Designing a nanobody against the CheD 2 protein of Anaeromyxobacter

How can a few loops grip a largely helical surface where oily side chains lie beside charged ones? Covering nonpolar atoms releases water, but covering a charge is costly unless it finds a partner. This is the problem posed by our site on the probable chemoreceptor glutamine deamidase CheD 2 from Anaeromyxobacter, whose sequence here may be a single domain.

Target: MSLVTVGIGDLAVTGDPRAVIVTHGLGSCIALVAWDPGLRVGGMLHFQLPASALSPERALDAPGTFADTGIPLLFHRLYARGCRKEALVVKAAGGGSFNDRGGAFDIGRRNHAAMWRILRHARVAVVAEDVGGSRSRTVRLFLDSGRVTVQSGDQVAPL

Starting nanobody: QVQLVESGGGSVQAGGSLRLSCAASGTTLIRLLMGWFRQAPGKEREGVAALTTIPGKTYYADSVKGRFTVSLDNAKNTVYLQMNSLKPEDTALYYCAAGNLLSDGALRPEEYDYWGQGTQVTVSA

The two are predicted to dock like this:
Amino acid sequence: MSLVTVGIGDLAVTGDPRAVIVTHGLGSCIALVAWDPGLRVGGMLHFQLPASALSPERALDAPGTFADTGIPLLFHRLYARGCRKEALVVKAAGGGSFNDRGGAFDIGRRNHAAMWRILRHARVAVVAEDVGGSRSRTVRLFLDSGRVTVQSGDQVAPL
Amino acid sequence: QVQLVESGGGSVQAGGSLRLSCAASGTTLIRLLMGWFRQAPGKEREGVAALTTIPGKTYYADSVKGRFTVSLDNAKNTVYLQMNSLKPEDTALYYCAAGNLLSDGALRPEEYDYWGQGTQVTVSA
């Protein structure tokens, strides 16, 4: 197996059946996973913040940082591999909430809302989610099958 | 609200060139699929060219490849269509349009939410 690690604000797309795309340490960040079962191409985005208006220079430099620039980048890289939007199976995990004091700017909830707004407007369904709560997550996409797992502590569950 | 204003249309002889402009307001080009469409009398509206900012991708109808170039100026929030080697068949009302950045159908008019009023291009033989 070939491990492809996706960091904060980063993404990867591959069709290598030996690959596993992994991202660690999802607190309030979200991992968005897309898989084309016909072409057997998959991708993963680890975005940190909901809106690029927060830092326009970072949006140009590191578009994967924000939902509204990173999500389009992920999809267009999949399109460059021949994927069609309607064929993509889309899943998400993360968006945890860890700051209970004041509660005013729950970044995890805002990331989740931004993701849904973008995907709903584009008519993309999210077929499975593991979002919210107060736990750190590791997400893996297995390119040999399109299987997605979410790990928190010692527990691993399919998504 | 997104608003699109086309300019640069006019009349030209075959073999000539025109440059169309589309000034966008109400958002920035970084979040949009931008497209140029045209409609000749009695014909369906057809996609001509399109682009995205992230990723920077361009799309062209086969009928215009090598002759037309779509480009953008982020500072002016403006999209351009450079039309070279014009033919009488290029005569049409040209529209600028903006659509969802996640679209995989950049030249399909149903993928676009916002439309300009159009600018006439007339190419005489």

All structures and binding changes here are computed predictions, unconfirmed by measurement. Residues are numbered sequentially along each chain, without an antibody numbering scheme.

The nanobody starts with its three binding loops, CDR1, CDR2 and CDR3, all touching the target. Each round changes the incumbent, the best design so far, and is compared with it.

Is it true that K57W+N100F+D104V would leave predicted binding unaffected? No, it would drop sharply. In the incumbent's CDR3, N100 hydrogen-bonds to target H121, while D104 forms a salt bridge with target R84 and a hydrogen bond to the backbone of target K85. K57, in CDR2, has no steady contact. Phenylalanine and valine side chains cannot make those polar bonds, but the variant has no reliable modelled pose, and no single change can be blamed.

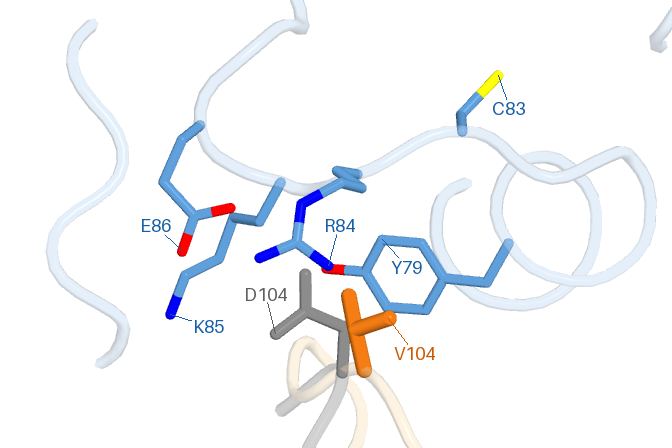
D104V near target Y79, R84 and K85, with the old side chain gray, the new one orange and target residues blue. Each close-up shows one of several predicted models, with close polar atoms joined by dashes; the discussion ignores those that don't recur across predictions.

Is the target expected to be bound less tightly after R31T? No, more tightly. In CDR1, R31 has a hydrogen bond to target S52 and a salt bridge with target D68, whereas threonine only grazes these residues and target T69. The contacts do not explain the gain, though a long, flexible arginine may cost more to pin down than its bonds repay. R31T enters the incumbent.

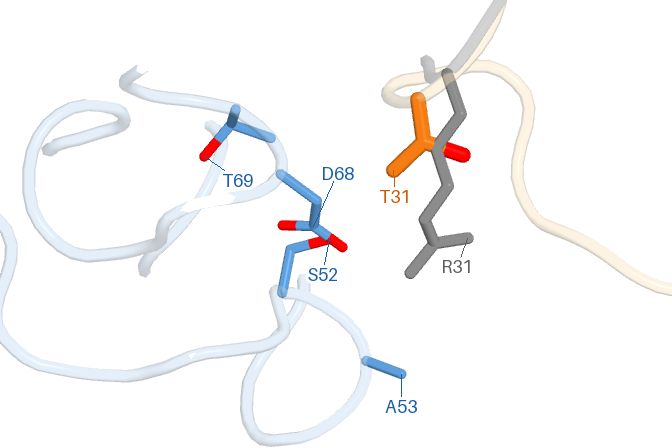
R31T near target S52, D68 and T69.

Is D113P a good or a bad idea for predicted binding? A bad idea, as binding drops. D113 in CDR3 brushes target H121, and proline loses even that. So light a contact explains little, and proline's rigid backbone may also distort the loop. D113 stays.

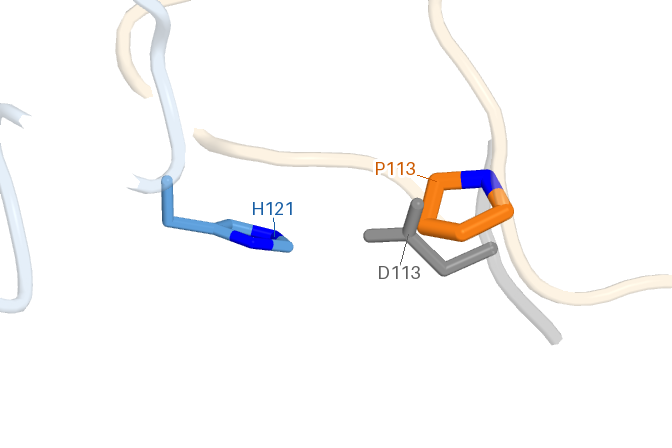
D113P near target H121.

Would the T31Y variant outcompete the incumbent for the target? No, it is predicted to lose. Tyrosine rests against target D68, which threonine hardly reaches, but binder I54 in CDR2 loses its contact with target L60. With arginine and tyrosine both trailing threonine, position 31 seems to suit a small side chain, and T31 remains.

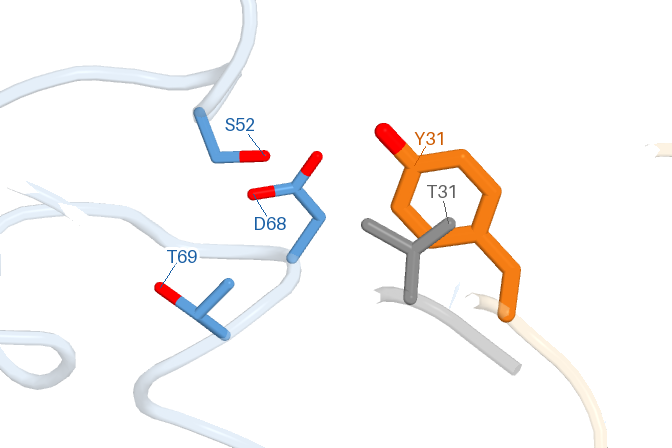
T31Y near target S52, D68 and T69.

Is L101T likely to harm binding? No, it is predicted to be about neutral. Both residues at this CDR3 position lie against target P72 and hydrogen-bond through their backbone to target H76. A backbone bond needs no particular side chain, which may explain the tolerance. The incumbent keeps L101.

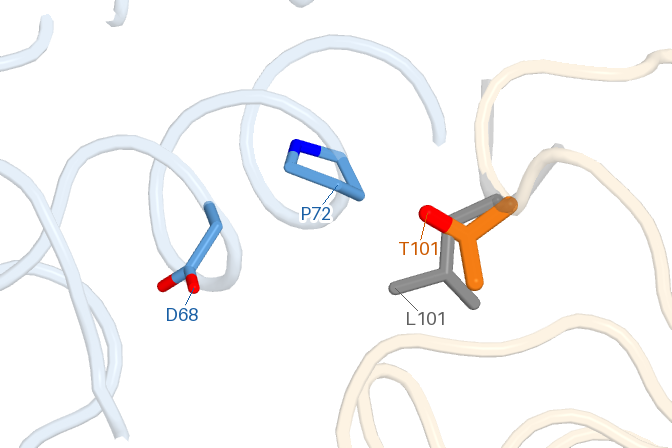
L101T near target D68 and P72.

With Y59T+L102W+D104Y, is modelled binding tightened or loosened? Greatly loosened, by the look of it. L102 in CDR3 nestles among target I71, P72, F75 and A122, and its backbone bonds to target Y79. Tryptophan reaches target I118 but gives up I71 and that bond. Tyrosine at 104 leans on target R84 and forfeits aspartate's contacts with Y79 and K85. Binder N100 also leaves target A122, and CDR2 position 59 loses a faint touch on target H76. The bulkier CDR3 probably fits poorly, though the effects cannot be separated. None is kept.

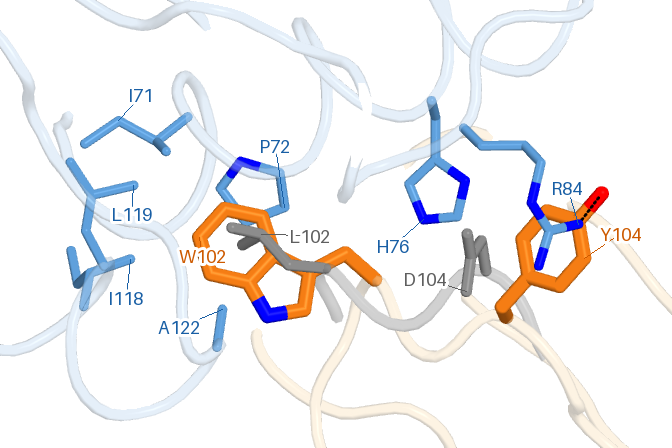
L102W and D104Y near target I71, P72, R84, I118 and A122.

Is it true that I54M+L101M+D113E would leave predicted binding unaffected? No, it would drop. Methionine at 54 retains target P63 and T69 but loses L60, while methionine at 101 keeps leucine's contacts. Binder E113 gains a hydrogen bond to target H121, and binder I30 now meets target T69. Losing the nonpolar contact with L60 may outweigh these gains, but no change is tested alone. The incumbent stands.

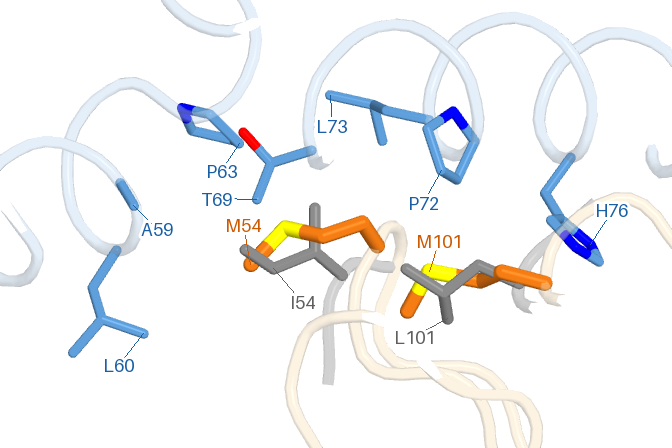
I54M and L101M near target L60, P63, T69, P72 and H76.

Is the target expected to be bound less tightly after L102Y? Yes, much less tightly. No dependable pose emerges, so there are no new contacts to inspect. Leucine occupies an oily pocket around target I71, P72, F75 and A122, where a large ring tipped with a polar hydroxyl is plausibly a poor fit. The change is discarded.

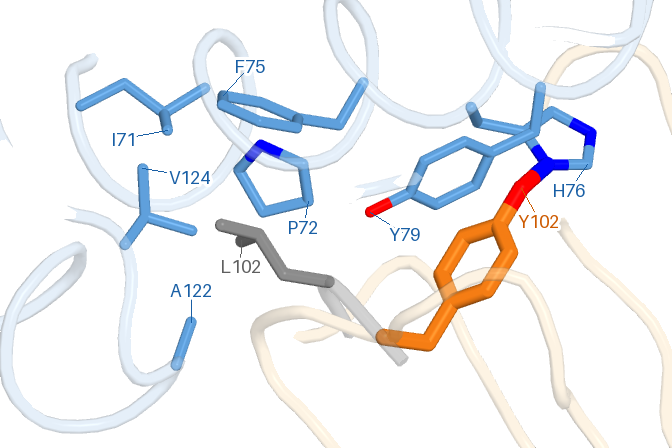
L102Y near target I71, P72, F75, Y79 and A122.

Is Y59Q a good or a bad idea for predicted binding? Neither, really, as binding holds about steady. Binder Y59 only skims target H76, and glutamine makes no lasting contact, so this position appears peripheral. Y59 is retained.

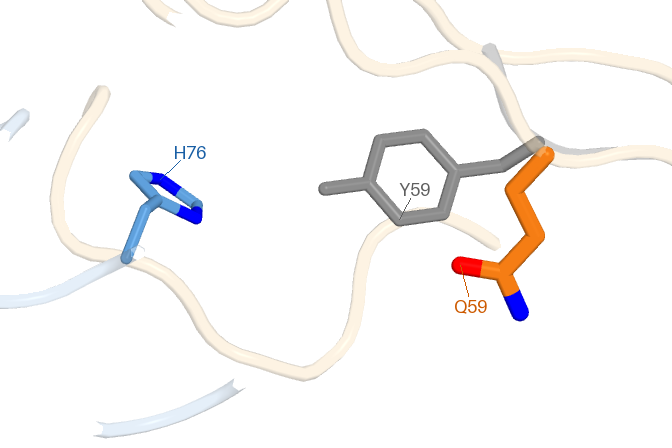
Y59Q near target H76.

Would the L102F variant outcompete the incumbent? No, it is expected to lose. Phenylalanine keeps all of leucine's contacts and adds target I118 and L119, yet binder D104 loses its hydrogen bond to the backbone of target K85. The ring may fill the pocket at the price of shifting the loop, so touching more residues need not help. Leucine stays.

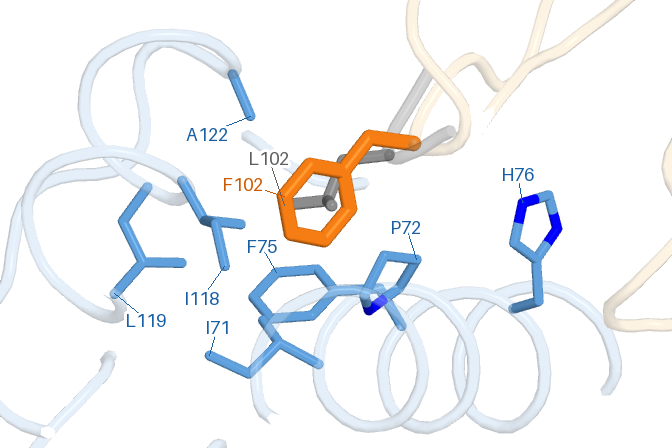
L102F near target I71, F75, I118, L119 and A122.

Is L32F+L102I+E110D likely to harm binding? No, it is predicted to be beneficial. Isoleucine at 102 lets go of target I71 but keeps P72, F75, A122 and the backbone bond to Y79. Binder T31 now settles against target D68, and binder N100 bonds to the backbone of target H121. Positions 32 in CDR1 and 110 in CDR3 have no steady target contact before or after, though they could influence loop shape. The credit cannot be divided, and all three changes join the incumbent.

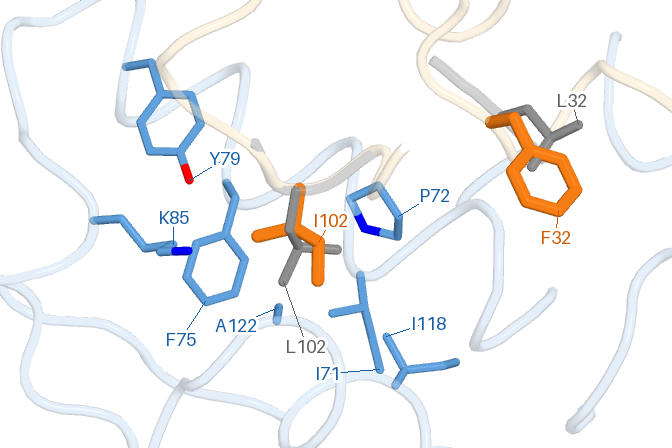
L102I and L32F, with target P72, F75, Y79 and A122.

With D104R, is modelled binding tightened or loosened? Severely loosened, it appears, and no trustworthy pose is found. Binder D104 lies against target Y79, pairs with R84 and bonds to the K85 backbone. Arginine would relieve a possible repulsion from target E86, but would put a positive charge beside R84 and K85. Losing aspartate's bonds and reversing its charge probably both matter. D104 stays.

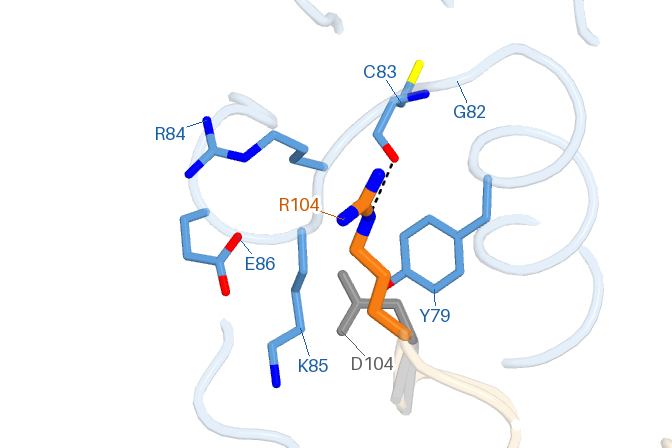
D104R near target Y79, R84, K85 and E86.

Is it true that I102F would leave predicted binding unaffected? No, it would fall. The ring adds target I71, I118 and L119 to isoleucine's contacts, but binder N100 loses its bond to the backbone of target H121 and its contact with A122. Once more, phenylalanine seems to gain its contacts at a neighbor's expense. I102 remains.

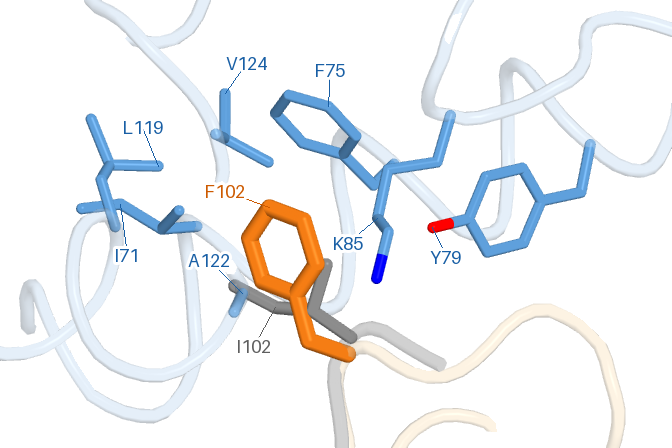
I102F near target I71, F75, L119 and A122.

Is the target expected to be bound less tightly after N100P+I102V+D104T? Yes, far less tightly. The nanobody adopts a different pose. Binder P100 meets target P72 and H76 instead of H121 and A122. Binder V102 is out of the pocket, just grazing target H76 and Y79, and binder T104 scarcely reaches target R84, with no salt bridge. With these CDR3 anchors altered together, valine itself cannot be judged. The incumbent is unchanged.

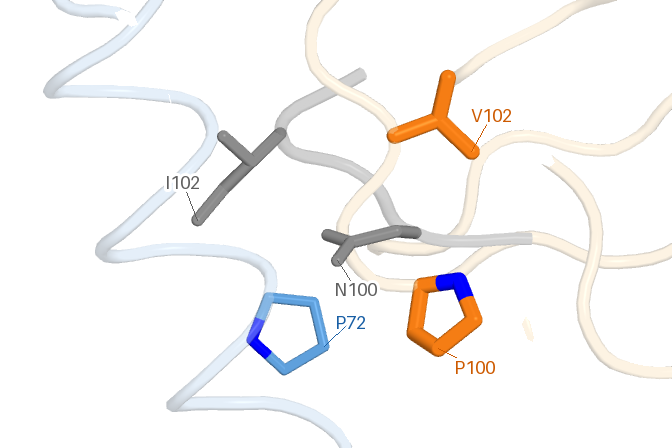
I102V and N100P near target P72, with the old binder laid onto the new pose.

Is G105D a good or a bad idea for predicted binding? A good idea, as affinity rises. Neither residue at this CDR3 position has a steady target contact, but neighboring binder D104 now also rests against target K85. The benefit is probably indirect: replacing flexible glycine may steady the loop, and the added negative charge may suit the region around target R84 and K85. G105D is carried forward.

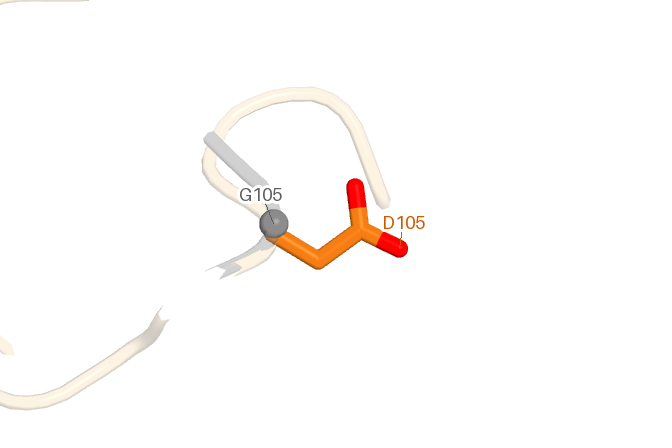
G105D, with no target residue close enough to be drawn.

The best design overall carries R31T+L32F+L102I+G105D+E110D. It is predicted to bind far better than the starting nanobody, and its interface is modelled with confidence.

Final nanobody: QVQLVESGGGSVQAGGSLRLSCAASGTTLITFLMGWFRQAPGKEREGVAALTTIPGKTYYADSVKGRFTVSLDNAKNTVYLQMNSLKPEDTALYYCAAGNLISDDALRPDEYDYWGQGTQVTVSA

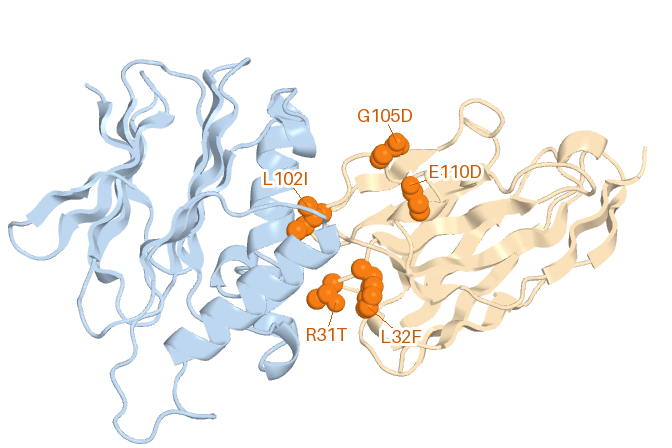
The final complex, with the target pale blue, the binder pale orange and side chains that differ from the start as orange spheres.

What does this target want from a binder? The predictions favor an interface centered on CDR3, with a branched aliphatic side chain, isoleucine or leucine, at 102 against target P72, F75 and A122, and aspartate at 104 beside target R84 and K85. Binder N100 holds target H121, although it is never changed alone. Position 101 bonds to target H76 through its backbone and accepts leucine or threonine. In the final model, binder E111 adds a salt bridge with target R123, and binder D113 a hydrogen bond to H121.

Around this core, the predictions favor a small threonine at 31 and aspartate at 105, and the best design keeps nonpolar I54 and P55 against the target patch of L60, P63, L73 and H76. They argue against aromatic rings at 102, long or bulky side chains at 31, proline at 113 and replacing D104, particularly with a positive charge.